Substitutions in a minibinder against a YhcH/YjgK/YiaL family protein

The target was a YhcH/YjgK/YiaL family protein from Schaedlerella.

Target sequence: MIIDNLKNFSLYEKMDPLFKAAFDFLRSLEGRDLSEGKYSILNDEVYANLFSYDTMEPEKLKYEYHRKYADIHYIRKGEECIYWSRPGIQQPDDYNAETDVGFLTDICGTAIPVREGDVVVLFPEDVHKPKCIRLDSCRVEKVVIKVRLEE

Starting binder sequence: GEELRRLINRLRELKEMLREVQQNLAAFAVVAAAQEEQGQQAQGEEEQQQQEEQEQQNNEQFFMYRFQIATLRRQIREIKREIRDVIAHQ

The predicted pose of the binder on its target:
Amino acid sequence: MIIDNLKNFSLYEKMDPLFKAAFDFLRSLEGRDLSEGKYSILNDEVYANLFSYDTMEPEKLKYEYHRKYADIHYIRKGEECIYWSRPGIQQPDDYNAETDVGFLTDICGTAIPVREGDVVVLFPEDVHKPKCIRLDSCRVEKVVIKVRLEE
Amino acid sequence: GEELRRLINRLRELKEMLREVQQNLAAFAVVAAAQEEQGQQAQGEEEQQQQEEQEQQNNEQFFMYRFQIATLRRQIREIKREIRDVIAHQ
């Protein structure tokens, strides 16, 4: 898991054209009023979801993981905590290959504050619980870009 | 042909790069584990701050290695697919 400003990802952009396409999309959002929904950036290899929600108590949310796509989280408005943990030795096998998501219970993770303008990159196997309250419940407008790493 | 030779040479190069990154990750994991063990004995606020900064730098380096490995594995799969296509059309 990495969190930083968008300008500090140049090494990753040089190494991987899919990540370059993802970060270029984020930069293109400045000054645009793009509606919520799913956007193809590079076929099924790179795509974005634009959506909003109110943050909730961590106890009401689940940890999730993926197997095929990395996540790039970008907060356009608001703030949250993303709880993060490495997977334990014995993970439940509730993974859905069609949605590329699995859920976990009984995880003790670290709260990572994520604010407007922060970029978070997660590998598919990184166990994370987004949408959590940081200080008080607030409305978050978020972009999540999926970058395919596995078949 | 010459195209097939080029693709096979590129595949060899990518596999060697992957092996080197995996070896570097393994070597770095040993160093990082030793640093973490030493940091558990850190005393005072200044030493604890230095240990936290080292652990953050290690996390960033681990992330870079994982990123390189994932990228190289994807490129290797793509080259293998190209080689199969060339062979199938000989």
């Amino acid at each position: 898991m990495i969190i930083d400003n968008l300008k500090n990802f140049s090494l990753y952009e040089k190494m991987d054209p899919l990540f370059k396409a993802a970060f270029d999309f984020l930069r293109s959002l400045e000054g645009r009023d793009l509606s919520e929904g799913k956007y193809s950036i590079l076929n099924d290899e790179v795509y974005a979801n634009l959506f909003s929600y109110d943050t909730m108590e961590p106890e009401k949310l689940k940890y999730e993981y993926h197997r095929k796509y990395a996540d790039i989280h970008y907060i356009r408005k608001g703030e949250e905590c993303i709880y993060w943990s490495r997977p334990g030795i014995q993970q439940p096998d509730d993974y859905n290959a069609e949605t590329d998501v699995g859920f976990l219970t009984d995880i003790c993770g670290t709260a990572i504050p994520v604010r407007e303008g922060d970029v978070v990159v997660l590998f598919p196997e990184d166990v994370h619980k987004p949408k959590c309250i940081r200080l008080d419940s607030c409305r978050v407008e978020k972009v999540v870009i999926k970058v395919r790493l596995e078949e | 042909g010459e195209e097939l030779r080029r693709l096979i040479n590129r595949l060899r190069e990518l596999k060697e790069m992957l092996r080197e990154v995996q070896q570097n990750l393994a070597a770095f994991a040993v160093v990082a584990a030793a640093q973490e063990e030493q940091g558990q004995q850190a005393q005072g606020e200044e030493e604890q701050q230095q240990q936290e900064e080292q652990e953050q730098q290690n996390n960033e380096q681990f992330f870079m290695y994982r990123f390189q490995i994932a990228t190289l594995r994807r490129q290797i799969r793509e080259i293998k697919r190209e080689i199969r296509d060339v062979i199938a059309h000989q």

Every structure here was predicted, and every binding outcome was inferred from those models rather than measured.

1. The first round made the substitution E46Q in the binder's second helix, where Glu46 had no lasting contact with the target. The predicted outcome for binding was essentially no change, so the starting design remained the parent sequence. Gln46 did not engage the target either, which probably explained why removing the charge mattered so little. Binder Arg66 lost its salt bridge to target Glu125 at no evident cost.

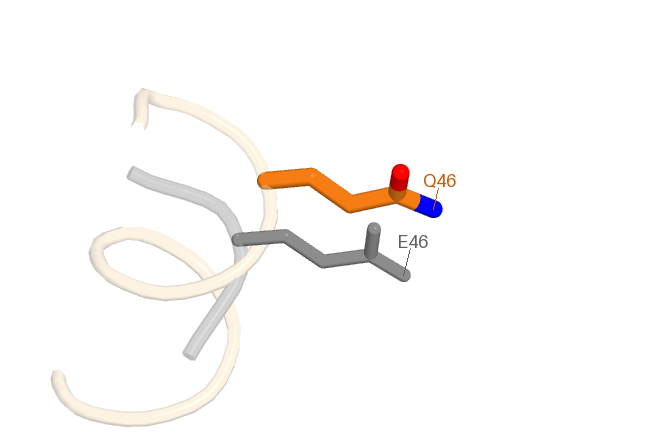
E46Q, with the old side chain in gray and the new one in orange; target residues, blue in the close-ups, were too distant to be drawn here. These views use one predicted model apiece and draw its polar contacts as dashes; the discussion ignores those that don't recur across predictions.

2. A70Y put a large aromatic side chain on the second helix, where Ala70 had touched only target Leu149. In the modelled complex, the variant bound more favorably than the parent sequence, and A70Y was carried forward. Tyr70 still met Leu149, also lay against target Phe123, Pro124 and Glu150, and hydrogen-bonded to target Glu125. The ring likely covered loop surface that a methyl group could not reach.

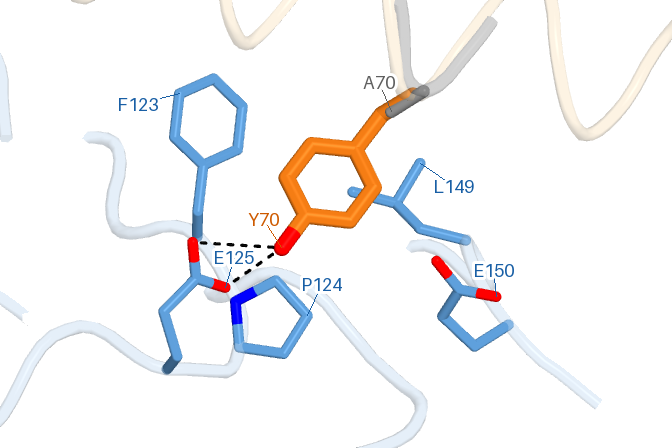
A70Y, with target Phe123, Pro124, Glu125, Leu149 and Glu150.

3. F63M and R81M came together, both on the second helix. Phe63 had nestled among target Met1, Ile2, Tyr12, Val121 and Phe123, while Arg81 had formed a salt bridge with target Glu151. Applied to the parent sequence, the pair strongly disfavored predicted binding and was dropped. The binder could no longer be placed reliably on the target. Losing a rigid ring from a hydrophobic patch was a plausible cause, but its effect could not be separated from that of losing the charge.

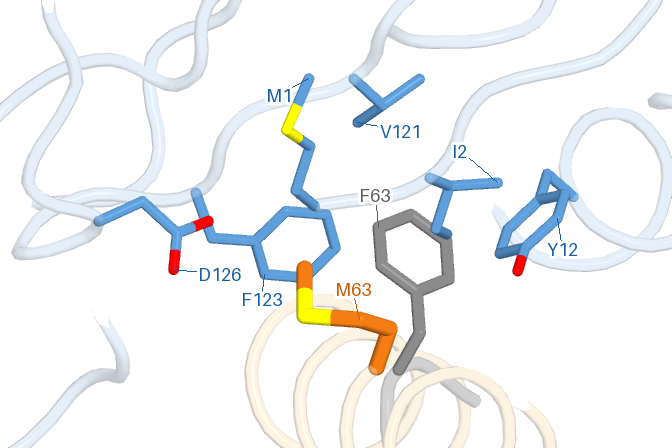
F63M, with target Met1, Ile2, Tyr12, Val121, Phe123 and Asp126.

4. F67N changed the binder's phenylalanine one turn beyond position 63, which had rested against target Tyr12, Met15, Asp16, Phe19 and Phe123. For predicted binding, the substitution was very harmful, and Phe67 stayed. The model gave no trustworthy arrangement from which to read new contacts. A small polar amide was presumably a poor replacement for a ring among mostly nonpolar neighbors.

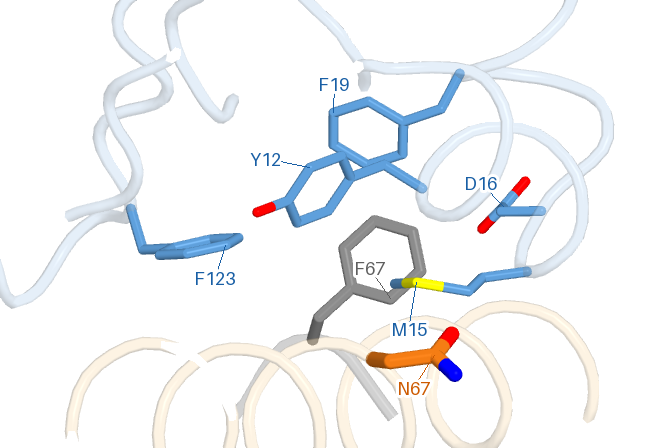
F67N, with target Tyr12, Met15, Asp16, Phe19 and Phe123.

5. R66K exchanged one positive side chain for another on the second helix. Arg66 had touched target Pro87 and Phe123 and formed salt bridges with target Glu125 and Asp126. The computed outcome for binding was an improvement, and R66K joined the parent sequence. Lys66 kept only the Phe123 contact. Nearby, binder Thr71 reached target Phe19, and binder Tyr70 let go of target Glu150. These contacts did not explain the gain, though they suggested that the salt bridges were dispensable.

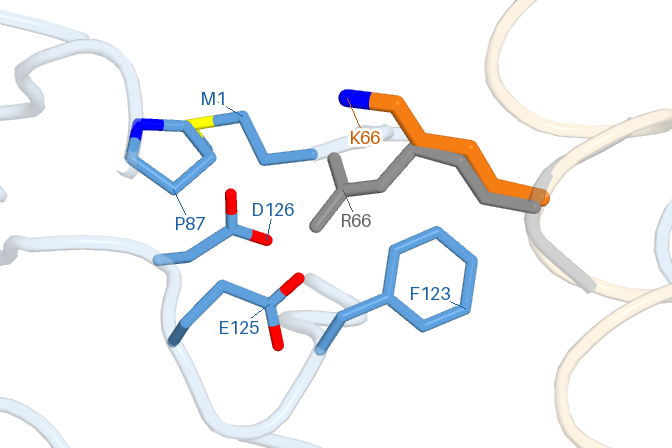
R66K, with target Met1, Pro87, Phe123, Glu125 and Asp126.

6. E36Q removed a charge from the binder's first helix, where Glu36 had only grazed target Arg86. In the modelled complex, the variant bound about as favorably as the parent sequence, which was retained. Gln36 made no consistent target contact, and binder Thr71 slipped away from target Phe19. The glancing approach to Arg86 had probably contributed little.

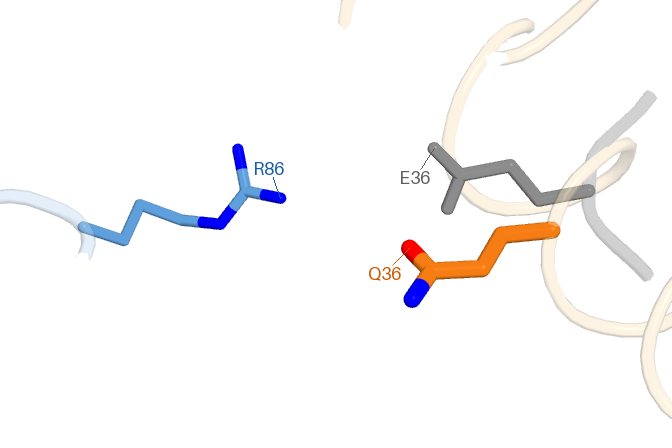
E36Q, with target Arg86.

7. F67V put a smaller hydrophobic residue where binder Phe67 had contacted target Tyr12, Met15, Asp16, Phe19 and Phe123. Applied to the parent sequence, it disfavored predicted binding and was set aside. Val67 still reached Met15, Asp16 and Phe19, but not Tyr12 or Phe123. Binder Asn59 and Phe63 also lost target Met1, and binder Met64 lost target Leu11. New contacts from binder Glu60, Thr71 and Arg74 evidently did not compensate. Valine seemed nonpolar enough to hold a pose but too short to span the site.

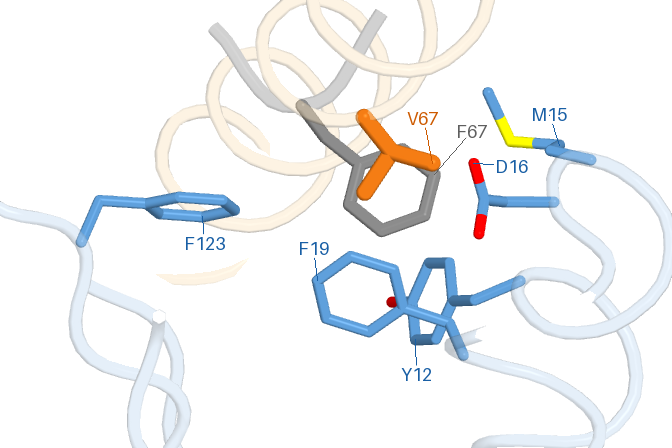
F67V, with target Tyr12, Met15, Asp16, Phe19 and Phe123.

8. This round combined Q68Y and R74M on the second helix. Gln68 had leaned on target Met15, while Arg74 had formed a salt bridge with target Asp16 and lain against target Leu18 and Leu149. For computed binding, the combination was severely harmful, and neither substitution was kept. No dependable model of the complex emerged. Methionine could not replace arginine's charge pairing, which may have been the trouble, although the bulky tyrosine could also have contributed.

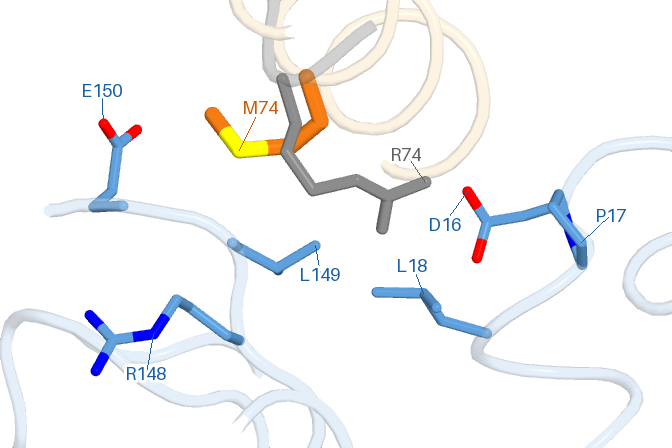
R74M, with the variant laid onto the earlier design's pose, beside target Asp16, Pro17, Leu18, Arg148, Leu149 and Glu150.

9. E60R and T71I were made together on the second helix. Glu60 had just brushed target Ile2 and Tyr12, and Thr71 had sat against target Asp16 and Phe19. The predicted outcome for binding was an improvement, and both entered the parent sequence. Each new residue kept its predecessor's contacts. Binder Arg74 gained a hydrogen bond to the backbone of target Arg148, while binder Phe67 lost target Asp16. Isoleucine may have suited the Phe19 ring better, or arginine the acidic target surface, but neither was tested alone.

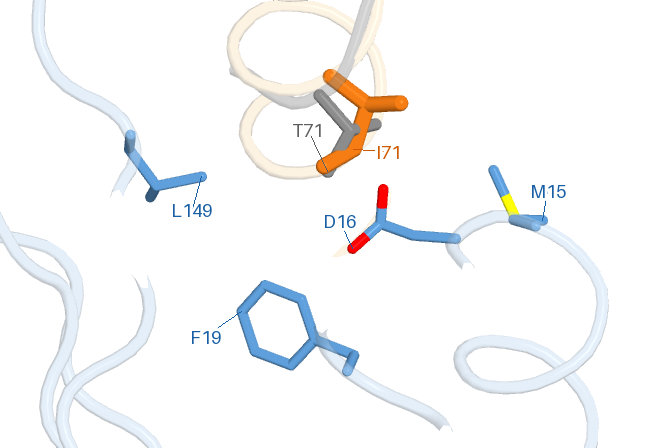
T71I, with target Met15, Asp16, Phe19 and Leu149.

10. F67Y was paired with R77K, farther along the same helix. Phe67 had been surrounded by target Tyr12, Met15, Phe19 and Phe123, and Arg77 had hydrogen-bonded to the backbone of target Leu149. In the models, the variant bound far less favorably than the parent sequence and was discarded. Its position on the target was too uncertain to assign contacts. Burying a hydroxyl without a partner could have been costly, but lysine's shorter reach remained another possible cause.

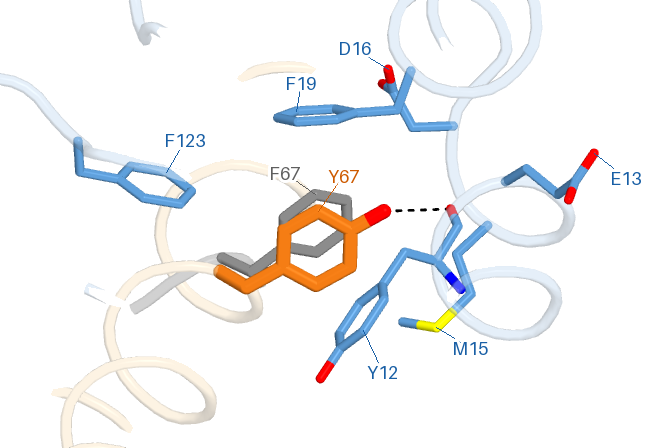
F67Y, with target Tyr12, Glu13, Met15, Asp16, Phe19 and Phe123.

11. K66L placed a branched hydrophobic side chain where binder Lys66 had touched only target Phe123. Applied to the parent sequence, it heavily disfavored computed binding, so lysine stayed. Leu66 contacted target Phe123 and Glu125, and binder Glu36 gained a salt bridge to target Arg86. However, binder Met64, Gln68 and Ile71 lost target Leu11, Met15 and Phe19, respectively. A greasy group beside an acidic loop was probably a mismatch, and lysine's charge may have helped even without a steady salt bridge.

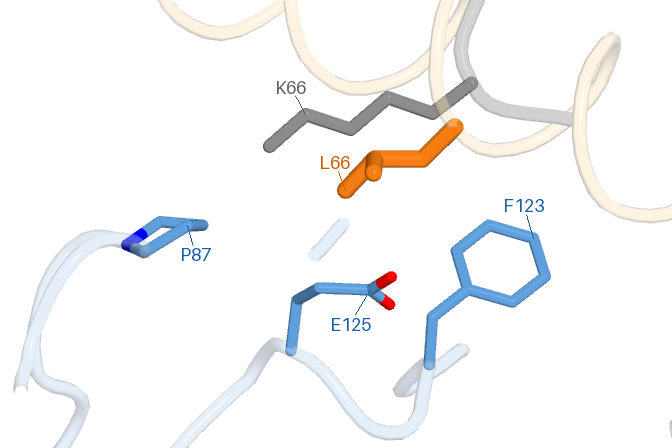
K66L, with target Pro87, Phe123 and Glu125.

12. R74A cut back a binder side chain that had formed a salt bridge with target Asp16, rested on target Leu18 and hydrogen-bonded to the backbone of target Arg148. For predicted binding, this was very harmful, and Arg74 was retained. The variant had no reliable docked arrangement. Alanine offered neither the charge nor the reach for those interactions, so arginine likely served as an anchor. That also made R74M a reasonable suspect in round 8, without clearing Q68Y.

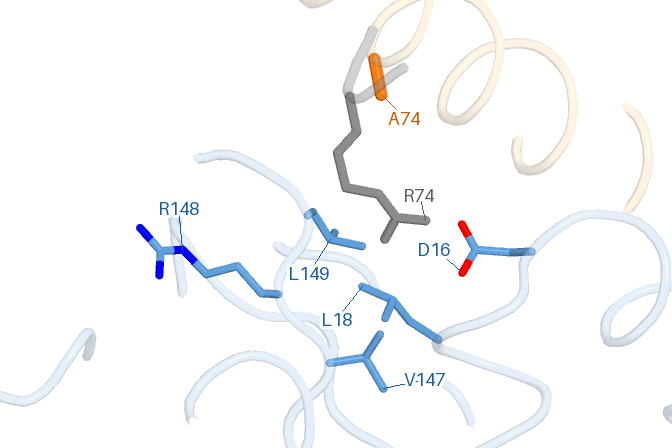
R74A, with target Asp16, Leu18, Val147, Arg148 and Leu149.

13. The binder next received Q68K, at a position where glutamine had lain against target Met15. The computed outcome for binding was no appreciable change, and the parent sequence stood. Lys68 kept the Met15 contact, and binder Arg60 settled more closely against target Ile2. Both glutamine and lysine have a nonpolar stem, which may have been all that Met15 needed.

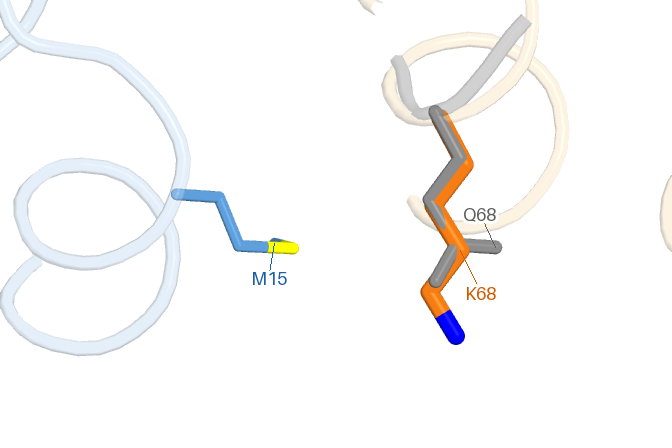
Q68K, with target Met15.

14. R73D reversed a charge on the second helix, where Arg73 had made no persistent target contact. In the modelled complex, the variant bound less favorably than the parent sequence and was not kept. Asp73 had no regular partner either, so direct contacts did not explain the decline. Longer-range repulsion from acidic target residues such as Glu151 was one possibility, and aspartate's poor helix-forming tendency was another.

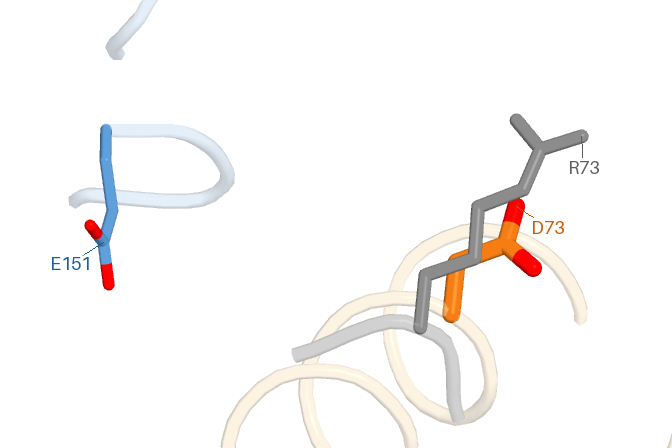
R73D, with target Glu151.

15. E52A removed a charge earlier in the second helix, where Glu52 had no stable partner on the target. Applied to the parent sequence, it was roughly neutral for predicted binding and was not adopted. Ala52 likewise stayed out of the interface, which probably accounted for the tolerance. A salt bridge appeared between binder Arg60 and target Asp4 without a clear benefit.

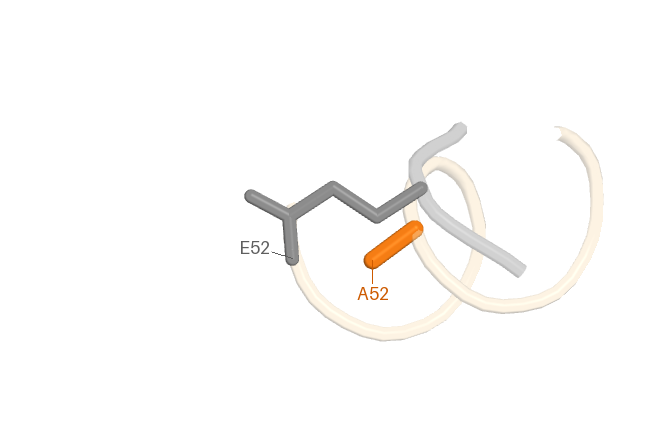
E52A, with no target residue near enough to be drawn.

16. R73K changed the side chain but kept the charge of binder Arg73, which had not consistently touched the target. For modelled binding, it was inconsequential, and arginine stayed. Lys73 found no steady partner. Elsewhere, binder Arg60 paired with target Asp4, binder Ile71 lost target Phe19, and binder Glu78 no longer sat close to the like charge of target Glu45. Together with round 14, this suggested that charge or helix preference mattered more here than exact shape.

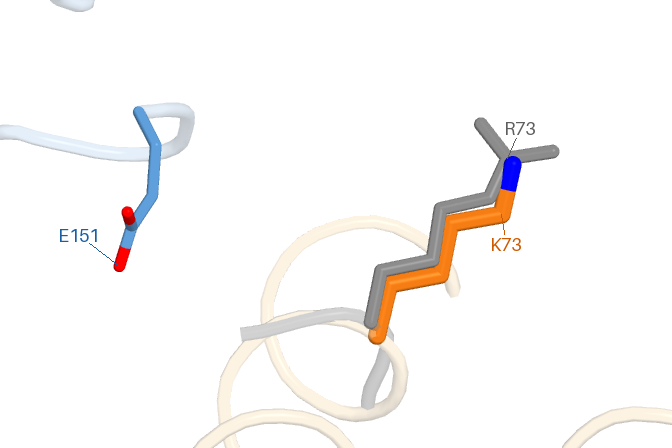
R73K, with target Glu151.

17. R60D put a short acidic residue where binder Arg60 had skimmed target Ile2 and Tyr12. The predicted outcome for binding was a decline, and Arg60 was kept. Asp60 made the same faint contacts, while binder Ile71 traded target Phe19 for Met15 and binder Phe67 regained target Asp16. Since Arg60 had paired with target Asp4 in some variants, repulsion from that residue was a plausible cause. This fitted round 9, where a glutamate was removed, but did not establish which substitution had helped there.

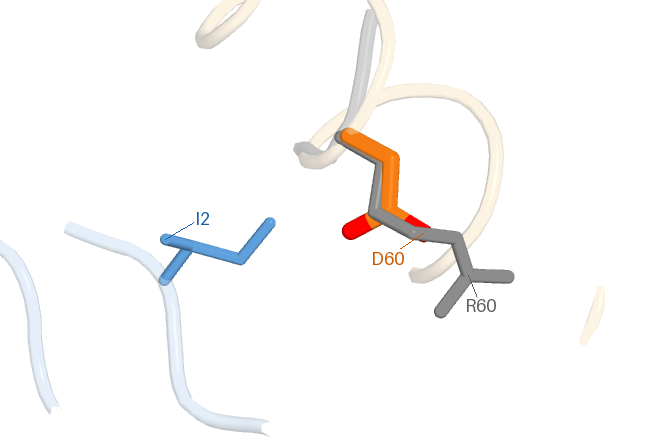
R60D, with target Ile2.

18. A29Q on the first helix was combined with F67L on the second. Ala29 had no lasting target contact, whereas Phe67 had sat among target Tyr12, Met15, Phe19 and Phe123. In the modelled complex, the variant bound far less favorably than the parent sequence, and both substitutions were dropped. Gln29 stayed off the target, and Leu67 kept the ring's partners except Tyr12. Binder Phe63 lost target Met1 and binder Ile71 shifted from target Phe19 to Met15, although binder Arg60 gained target Ile2 and Asp4. Earlier results at position 67 made F67L the likelier cause, but it was not isolated.

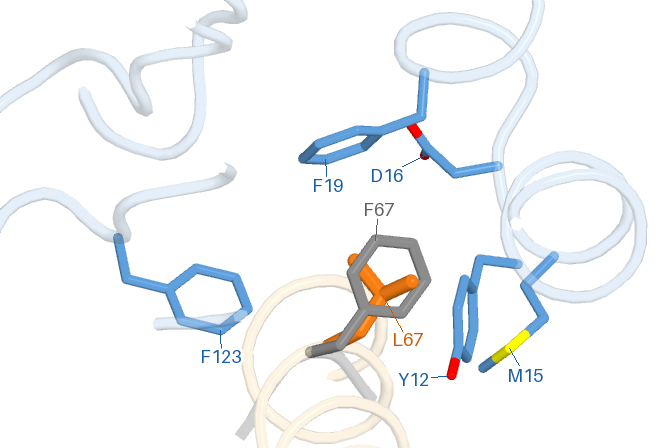
F67L, with target Tyr12, Met15, Asp16, Phe19 and Phe123.

The best design overall was the parent sequence established in round 9, carrying E60R, R66K, A70Y and T71I. It was predicted to bind far better than the starting design, and its interface was modelled with confidence.

Final binder sequence: GEELRRLINRLRELKEMLREVQQNLAAFAVVAAAQEEQGQQAQGEEEQQQQEEQEQQNNRQFFMYKFQIYILRRQIREIKREIRDVIAHQ

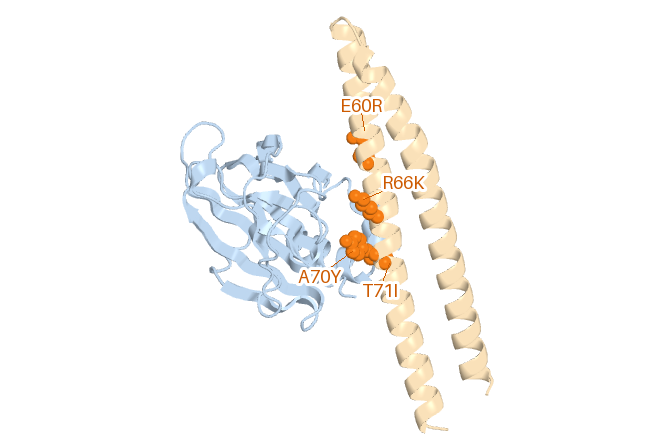
The whole final complex, with the target in pale blue, the binder in pale orange and the side chains that differed from the start as orange spheres.

The predictions favored a binder that presented an aromatic core along one face of its second helix. Position 67 did best with phenylalanine, set against target Tyr12, Met15, Phe19 and Phe123, and every variant that replaced it fared worse. Binder Phe63 covered the adjoining patch around target Ile2 and Val121, though it was changed only as part of a pair. Tyrosine at position 70 extended the core onto the target's loops and added a hydrogen bond. Binder Met64, Gln68 and Ile71 supplied the surrounding packing, with lysine also tolerated at 68, while binder Asn59 and Arg77 hydrogen-bonded to the target's backbone.

Around that core, the predictions favored positive side chains on the binder: arginine at 74 to pair with target Asp16, lysine over arginine or leucine at 66, arginine over aspartate at 60, and either arginine or lysine at 73. The substitutions tried at 36, 46 and 52 made little difference. The changes to avoid, according to the models, were a smaller or more polar residue at 67, a shortened side chain at 74, leucine at 66 beside the target's acidic loop, and aspartate at 60 or 73.